# An antibody Fv against a DUF6547 family protein from Paenibacillus harenae

Target sequence: MDKTANEKYKTMIDDLVTLRYASHHRWILEQCWPESSEFENINEVLNGFTLEQKQTIALIAQNARDSGIHDVLLYLSNKIIAGSLEISMDGIQLLPELFEDGMHSDWEYRHEGE

Starting Fv: VH: EVQLQQSGPVLVKPGASVKISCKASGYKFTNYYMHWVRQSNGKSLEWIGRIYPNNGDTSYKHNFKDKASLTVDKSSSTAYMELHSLTSEDSAVYYCARINFDYWGQGTTLTVSS VL: QAVVTQESALTTSPGETVTLTCRSSTGAVAGHGFVNWVQEKPDHLFTGLIAGFSYRLPGVPARFSGSLIGDKAALTITGAQTEDEAIYFCALDYIEDVVFGGGTKLTVL

The predicted pose of the binder on its target:
């Protein structure tokens, strides 16, 4: 029982590590950002940057994405630990004792060194 | 309003070449990649290639490298695809599609018949 | 030579949630590429829905969302409507290559 729940938890964390992958790097380097009502002419602006500038922007975008994932996982961890939120995977409840250092930290450790 | 208007249906004999046009309006033509895709039997989609109108850079799917030639005319905001050495297997509906496939032309039916 | 696989057909009912998936024969879709989602309605009317796994394009109803689930890309329709009956393609966009899935025919009864 705990073995199955632990396997489900680890799978969830591994799936959440894959959320780090984004198209932003390619969109920035190739000036192919999708149409946006918030930013007109983004592709024209990107086309005016050097490769080094685009690479820096892509790194900033990746760091912002990682921070967003971290903050959501921290929020969910705290709510689950407090008993205010319950999550289940395939009908198996994922209880707080499955967390090593919280979902945000477990996620961070899983992708560190990459 | 973004619109992609393609040239009309084409009937040609085997061995011929044909040039299909895609006139863009409602956006800055040079800021957005243009893709070409064909659909056979009303279901399968095959990517042919793309062109960046800003500088004319092209990429082709390997099996279309000798079949298709992509060009643009910036002054008329028109993309072109020339198809060479046509056979009956090239009979399909051909589409232009912008950047991340957000907007598509209405399609151009190509019939290669003896 | 990557093969991109989608469910050939799915059936749902108005108001239900349905998820379409997109898998690559070469492994996780998130590796070196990204996935776009396209809708084909009758009379060959193609419209983009999702760019880059999860970016909902302007004008696309909020019930459409794109995501990654493990090694697959997913398109979820939350509260399906009868007008969502269509064929849905995923396009796996690699550097200098794009591979379309075979399309999923969604029926809404």
């Amino acid at each position: 029982m705990d073995k199955t729940a632990n396997e489900k938890y680890k799978t969830m964390i591994d799936d959440l590590v894959t959320l780090r992958y984004a198209s932003h790097h390619r969109w920035i380097l190739e000036q192919c950002w999708p149409e946006s009502s918030e930013f007109e002419n983004i592709n024209e602006v990107l086309n005016g940057f050097t490769l080094e500038q685009k690479q820096t922007i892509a790194l900033i975008a990746q760091n912002a994405r990682d921070s967003g994932i971290h903050d959501v996982l921290l929020y969910l961890s705290n709510k689950i630990i407090a008993g205010s939120l319950e999550i289940s995977m395939d009908g198996i409840q994922l209880l707080p004792e499955l967390f090593e250092d919280g979902m945000h930290s477990d996620w961070e450790y899983r992708h560190e060194g990459e | 309003e973004v619109q992609l208007q393609q040239s009309g249906p084409v009937l040609v004999k085997p061995g011929a070449s044909v040039k299909i046009s895609c006139k863009a309006s409602g956006y800055k033509f040079t800021n957005y990649y243009m893709h070409w895709v064909r659909q056979s039997n009303g279901k399968s989609l095959e990517w042919i290639g793309r062109i960046y109108p800003n500088n004319g850079d092209t990429s082709y799917k390997h099996n279309f490298k000798d079949k298709a030639s992509l060009t643009v005319d910036k002054s008329s905001s028109t993309a072109y695809m020339e198809l060479h050495s046509l056979t009956s297997e090239d009979s399909a509906v051909y589409y232009c599609a912008r950047i991340n496939f957000d907007y598509w032309g209405q399609g151009t039916t190509l019939t290669v018949s003896s | 030579q990557a093969v991109v696989t989608q469910e050939s057909a799915l059936t749902t009912s108005p108001g239900e949630t349905v998820t379409l998936t997109c898998r690559s024969s070469t492994g996780a879709v998130a590796g070196h590429g990204f996935v776009n989602w396209v809708q084909e309605k009758p009379d060959h009317l193609f419209t983009g829905l999702i760019a880059g796994f999860s970016y909902r394009l302007p004008g696309v109803p909020a019930r459409f969302s794109g995501s990654l689930i493990g090694d697959k890309a997913a398109l979820t329709i939350t509260g399906a409507q009868t007008e969502d009956e269509a064929i849905y393609f995923c396009a796996l966009d690699y550097i200098e290559d794009v591979v379309f899935g075979g399309g999923t025919k969604l029926t809404v009864l």

The site combines a helical stretch of the target, carrying Ser23, Arg26, Trp27 and Glu30, with the loop from Gln31 to Ser37. Target Leu19 and Tyr21 lie on the light chain's side, and Asn43, Glu44 and Asn47 on the heavy chain's. Numbering is sequential along each chain, not by an antibody scheme. Every structure and effect on binding here is a computed prediction, and none has been measured.

## Light CDR3 and the residues around target Cys32

The first mutant has leucine in place of light Tyr94 and valine in place of light Ile95. The tyrosine only grazes target Arg26, while the isoleucine rests against it. The modelled interface improves, and this becomes the current lead. Both new residues merely brush Arg26, but heavy Tyr52 now meets target Gln31 and heavy Asn54 hydrogen-bonds to target Asn47. Smaller side chains may let the Fv settle differently, though neither substitution is tested alone.

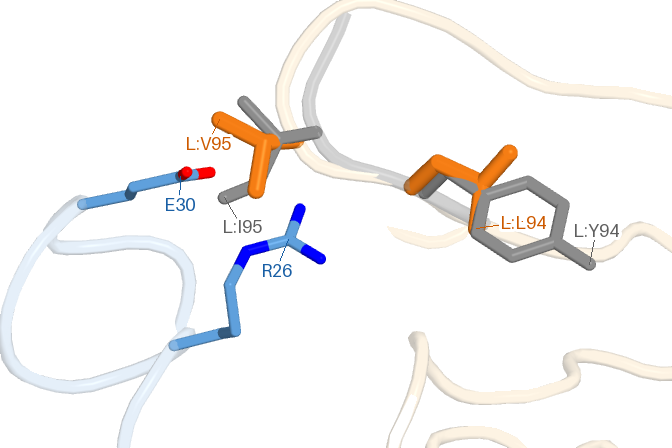
Light Leu94 and Val95 near target Arg26 and Glu30, with old side chains gray, new ones orange and target residues blue. Here and below, any dashes link polar atoms that lie close in one sampled model; some don't hold up in repeat predictions, and the text doesn't count them.

Next come tryptophan in place of heavy Tyr33, aspartate in place of heavy Asn55, threonine in place of heavy Ile99 and lysine in place of light Val95. Tyr33 hydrogen-bonds to the backbone of target Glu30 and, like Ile99, lies against target Cys32. Asn55 has no steady partner, and Val95 skims target Arg26. The modelled interface deteriorates sharply. No reliable placement emerges, so blame cannot be assigned, although lysine near Arg26 could be repelled.

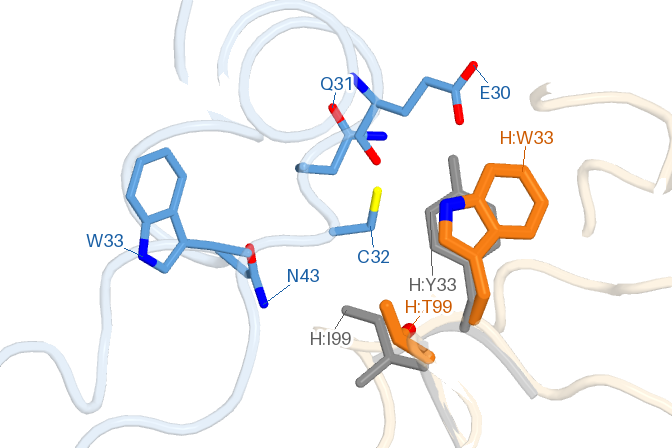
Heavy Trp33 and Thr99, laid onto the earlier pose, near target Glu30, Gln31 and Cys32.

Another mutant carries aspartate in place of heavy Tyr32, phenylalanine in place of heavy Tyr33, tyrosine in place of light Phe34 and tryptophan in place of light Leu94. The heavy tyrosines hydrogen-bond to target Glu35 and the Glu30 backbone, respectively. Phe34 covers target Ser23, Arg26 and Trp27, and Leu94 grazes Arg26. The result is a severe deterioration, with the docking left uncertain. Removing both hydroxyls and bringing an acid toward Glu35 are plausible causes.

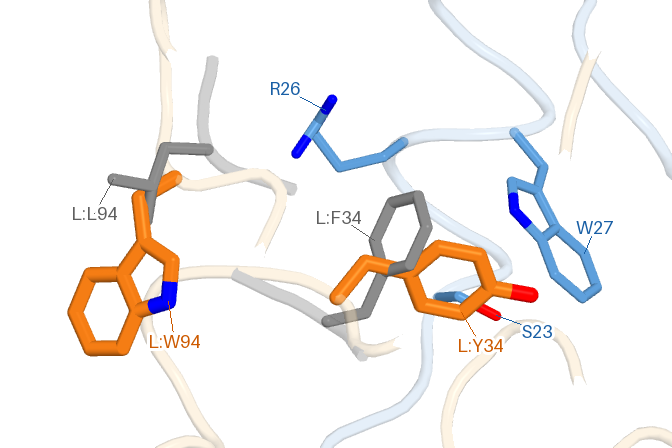
Light Tyr34 and Trp94, overlaid on the earlier pose, beside target Ser23, Arg26 and Trp27.

Tryptophan in place of heavy Tyr33, which contacts target Glu30 and Cys32, is then tried alone. The modelled interface is essentially unchanged, and the current lead stays. Tryptophan keeps the backbone hydrogen bond and the Cys32 contact, though it no longer leans on Glu30. Its indole NH presumably stands in for the hydroxyl.

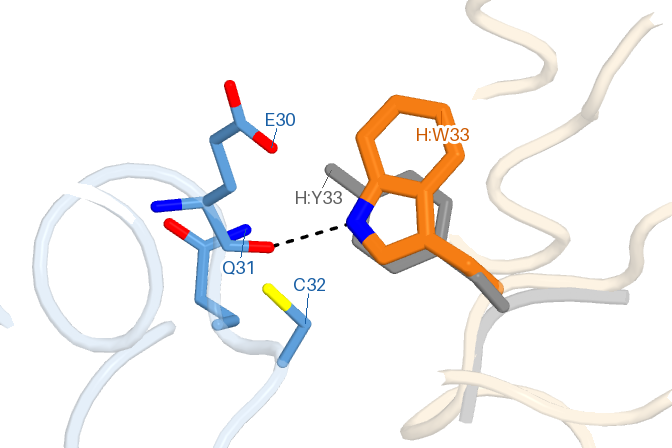
Heavy Trp33 beside target Glu30, Gln31 and Cys32.

Threonine in place of heavy Ile99, the other neighbour of target Cys32, also gets its own test. Here the modelled interface deteriorates greatly, and the Fv cannot be placed with confidence. With the surrounding residues as they stand, the isoleucine's nonpolar contact seems necessary to hold the target loop.

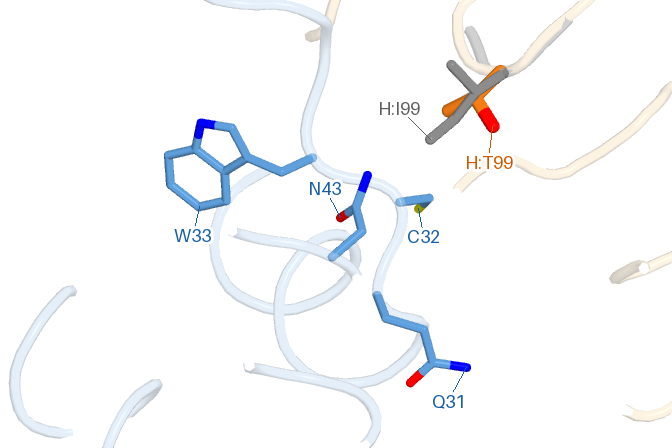
Heavy Thr99, superposed on the earlier pose, near target Gln31, Cys32 and Trp33.

## Target Trp27 and Pro34

The next mutant has tyrosine in place of both heavy Asn54 and heavy Asp102, glutamate in place of light Ala51, and phenylalanine in place of light Leu57. Asn54 hydrogen-bonds to target Asn47, and Ala51 nestles against target Trp27 and Pro34. Asp102 and Leu57 just reach target Glu35 and Pro34, respectively. A large deterioration follows. The tyrosines lie against Asn47 and Glu35, but Glu51 retains only Pro34 and Phe57 has no steady partner. Heavy Tyr33 and Asn100 lose their hydrogen bonds to the target backbone, perhaps because a charged side chain fits poorly in the alanine's nonpolar niche.

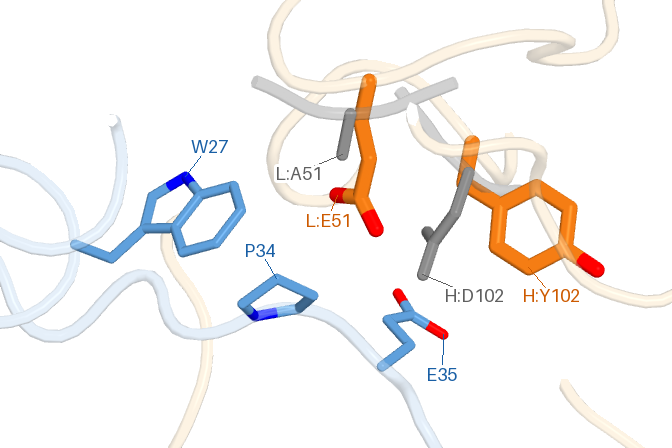
Light Glu51 and heavy Tyr102 with target Trp27, Pro34 and Glu35.

Tryptophan in place of heavy Tyr33 now returns alongside histidine in place of heavy Asn100, valine in place of light Gly31 and phenylalanine in place of light Ser54. Tyr33 and Asn100 hydrogen-bond to the backbone of target Glu30 and Cys32, respectively. Gly31 grazes target Tyr21, and Ser54 has no lasting contact. The modelled interface improves, and all four substitutions enter the current lead.

Both backbone bonds survive. His100 also hydrogen-bonds to target Trp27 and lies against it and Pro34, while Phe54 reaches target Leu19 and Val31 touches nothing consistently. The histidine, a ring that can also hydrogen-bond, and the new hydrophobic contact are the likeliest contributors, but neither is isolated.

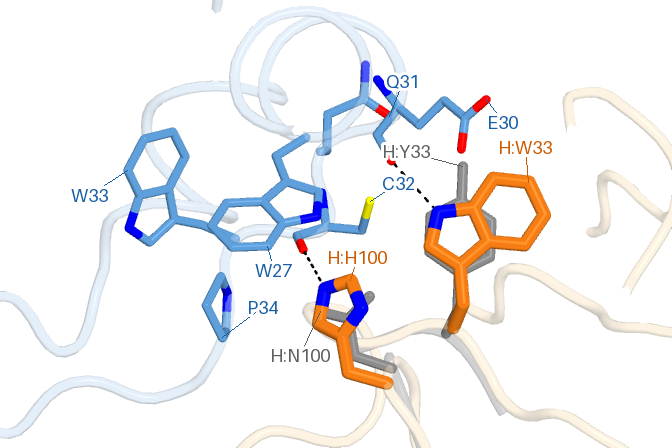
Heavy His100 and Trp33 with target Trp27, Glu30, Cys32 and Pro34.

## Light CDR1 and CDR2 beside target Tyr21 and Ser23

Phenylalanine in place of light Val31 changes a residue with no steady target partner. The modelled interface deteriorates. The ring finds no partner either, so the contacts do not explain the loss.

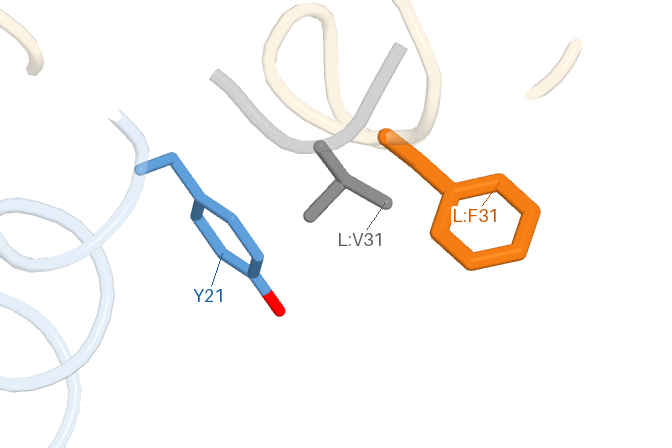
Light Phe31 and target Tyr21.

Arginine in place of light Gly52 alters a position that lightly touches target Ser23 and Trp27. This time the deterioration is severe, and no dependable binding arrangement is predicted. There is probably too little room for a long, charged side chain so close to the helix.

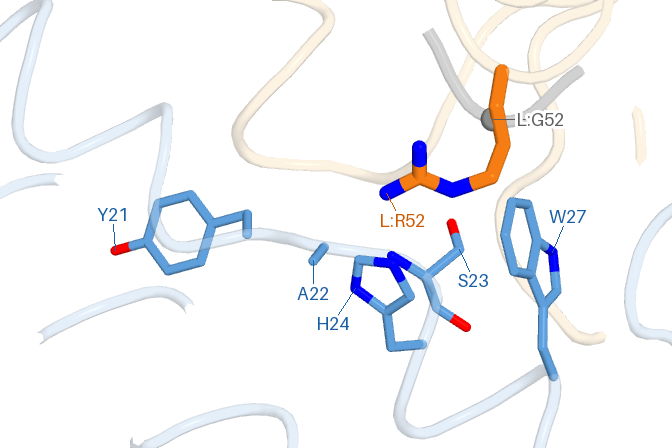
Light Arg52, laid onto the earlier pose, near target Ser23, His24 and Trp27.

## Around target Glu35

Lysine in place of heavy Arg98 tests the salt bridge to target Glu35. The modelled interface holds about level, and the current lead is retained. Lysine forms the same bridge, suggesting that either cation serves, while peripheral contacts reshuffle around target Gln31, Asn43, Glu44 and Asn47.

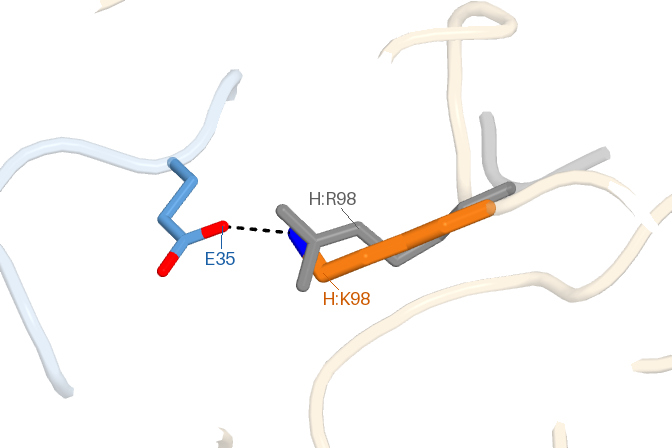
Heavy Lys98 and target Glu35.

With leucine in place of light Pro58, which only brushes target Glu35, the modelled interface deteriorates markedly. Leucine makes a backbone-to-backbone hydrogen bond with Glu35 and touches target Ser36 and Ser37. However, the pose shifts, and heavy Asn31 loses target Asn43 and Glu44. Replacing proline frees a backbone NH, and the new bond may pull the Fv away from its opposite edge.

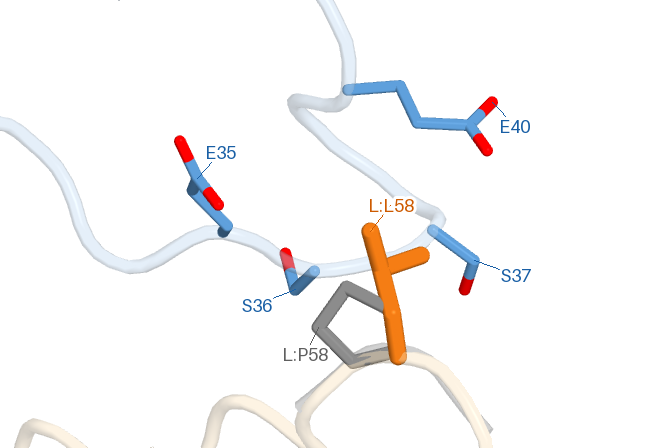
Light Leu58 near target Glu35, Ser36 and Ser37, with the old binder laid onto the new pose.

The following mutant pairs glutamine in place of heavy Arg98, the partner of target Glu35, with serine in place of light Leu94, whose backbone now hydrogen-bonds to target Arg26. Little changes in the modelled interface, and neither is adopted. Gln98 hydrogen-bonds to Glu35, Ser94 only skims Arg26, and heavy Lys28 gains a hydrogen bond to target Asn41. A neutral donor appears adequate at heavy 98, at least in this pairing.

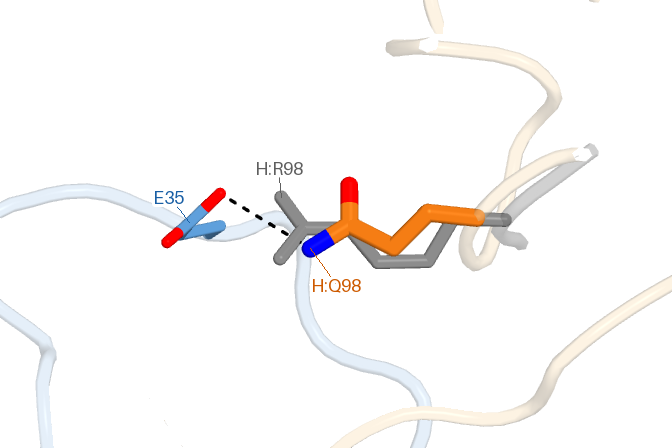
Heavy Gln98 and target Glu35.

## The flanks and centre of the site

Serine in place of heavy Tyr52 and tyrosine in place of heavy Ile99 are combined with arginine in place of light Tyr55 and tyrosine in place of light Asp93. Tyr52 hydrogen-bonds to target Asn47, and Ile99 contacts target Cys32. Tyr55 lies on target Pro34 and bonds to the Glu35 backbone, while Asp93 forms a salt bridge with target Arg26. The modelled interface deteriorates drastically, leaving no trustworthy pose. With so many contacts disturbed, no single cause can be picked out.

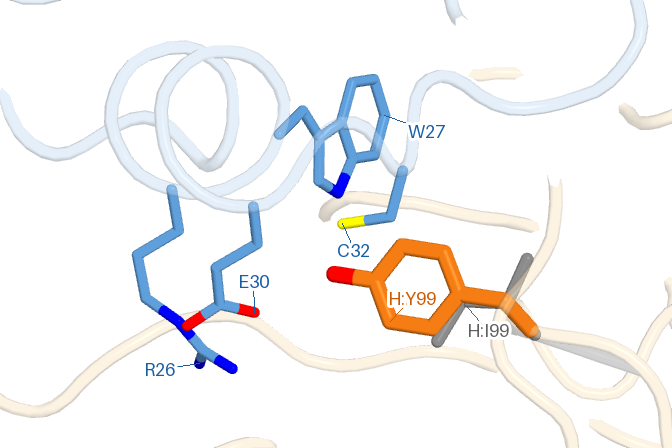
Heavy Tyr99, overlaid on the earlier pose, among target Arg26, Trp27, Glu30 and Cys32.

Lysine in place of heavy Tyr52, the partner of target Asn47, comes with tryptophan in place of light Val95, at the fringe of target Arg26. Together they make the modelled interface deteriorate. Trp95 lies against Arg26, and Lys52 forms a salt bridge with target Glu30. Heavy Arg50 loses its own bridge to Glu30, and heavy Trp33 its backbone hydrogen bond, so the lysine may simply displace better partners.

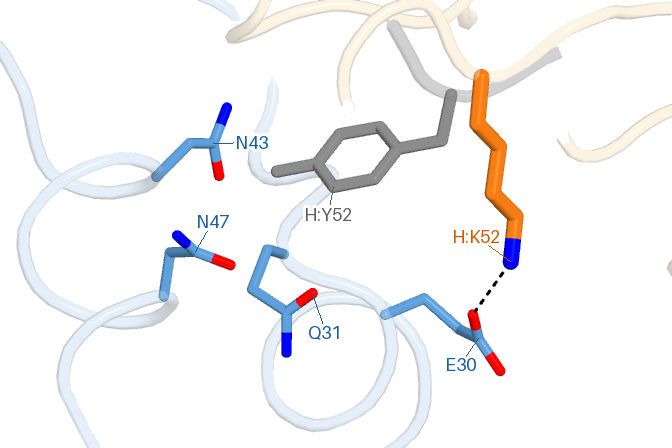
Heavy Lys52 with target Glu30, Gln31, Asn43 and Asn47.

Another combination puts glutamine in place of heavy Asn54 and, on the light chain, tryptophan in place of Phe54, asparagine in place of Tyr55 and serine in place of Pro58. On the target, Asn54 grazes Asn47, Phe54 covers Leu19, Tyr55 holds Pro34 and the Glu35 backbone, and Pro58 brushes Glu35. The modelled interface deteriorates steeply.

Gln54 has no steady partner, Trp54 leaves Leu19 and just reaches target Arg65, and Asn55 moves to target Trp27, which loses its hydrogen bond to heavy His100. Ser58 bonds to the backbone of target Glu35 and Ser36 while heavy Asn31 loses target Asn43. That echoes the leucine mutant and may reflect the same pull.

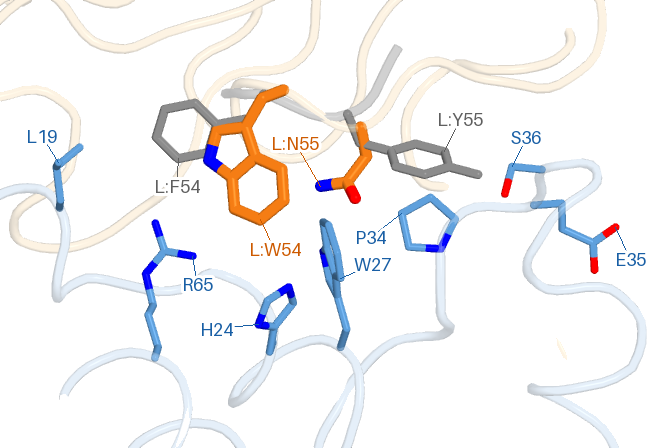
Light Asn55 and Trp54 with target Leu19, Trp27, Pro34, Glu35 and Arg65.

Threonine in place of heavy Ile99, still resting against target Cys32, is tried in the current lead. The modelled interface improves, and the substitution is kept. Threonine hardly reaches Cys32, but heavy His100 now lies against that residue, and heavy Tyr52 regains target Gln31. The same substitution was very damaging beside heavy Tyr33 and Asn100. Plausibly, tryptophan and histidine now hold the loop, and a smaller neighbour lets the histidine settle closer.

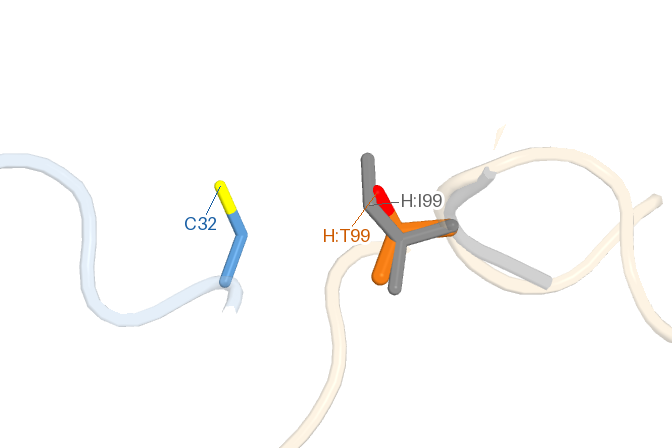
Heavy Thr99 and target Cys32.

## What the target wants

This last mutant is the best overall, with heavy Trp33, Thr99 and His100 and light Val31, Phe54, Leu94 and Val95. Its modelled interface is greatly improved over the start, though the prediction is only moderately confident.

Final Fv: VH: EVQLQQSGPVLVKPGASVKISCKASGYKFTNYWMHWVRQSNGKSLEWIGRIYPNNGDTSYKHNFKDKASLTVDKSSSTAYMELHSLTSEDSAVYYCARTHFDYWGQGTTLTVSS VL: QAVVTQESALTTSPGETVTLTCRSSTGAVAVHGFVNWVQEKPDHLFTGLIAGFFYRLPGVPARFSGSLIGDKAALTITGAQTEDEAIYFCALDLVEDVVFGGGTKLTVL

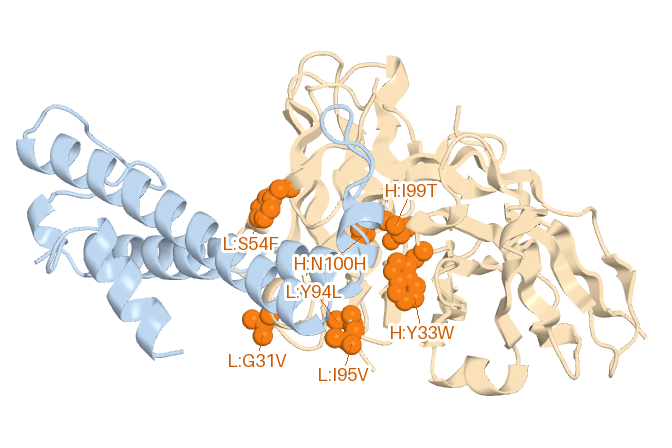
The whole final complex, target pale blue and binder pale orange, with side chains that differ from the start as orange spheres.

The predictions favor rings that also hydrogen-bond around the target's Trp27 to Glu35 segment: tyrosine or tryptophan at heavy 33, histidine at heavy 100 and tyrosine at light 55. Threonine at heavy 99 is favored only in the later background containing His100. Light Phe34, Ala51 and Phe54 supply nonpolar contacts to target Trp27, Pro34 and Leu19, and heavy Tyr52 engages target Gln31 and Asn47.

Around this core, the favored models pair light Asp93 with target Arg26, heavy Arg50 with Glu30, heavy Lys28 with Glu44, and a cation or neutral donor at heavy 98 with Glu35. They prefer modest side chains at light 94 and 95, glycine at light 52 and proline at light 58. They disfavor phenylalanine at light 31, probably charge at light 51, and new contacts gained at the expense of hydrogen bonds to the target's Glu30 and Cys32 backbone.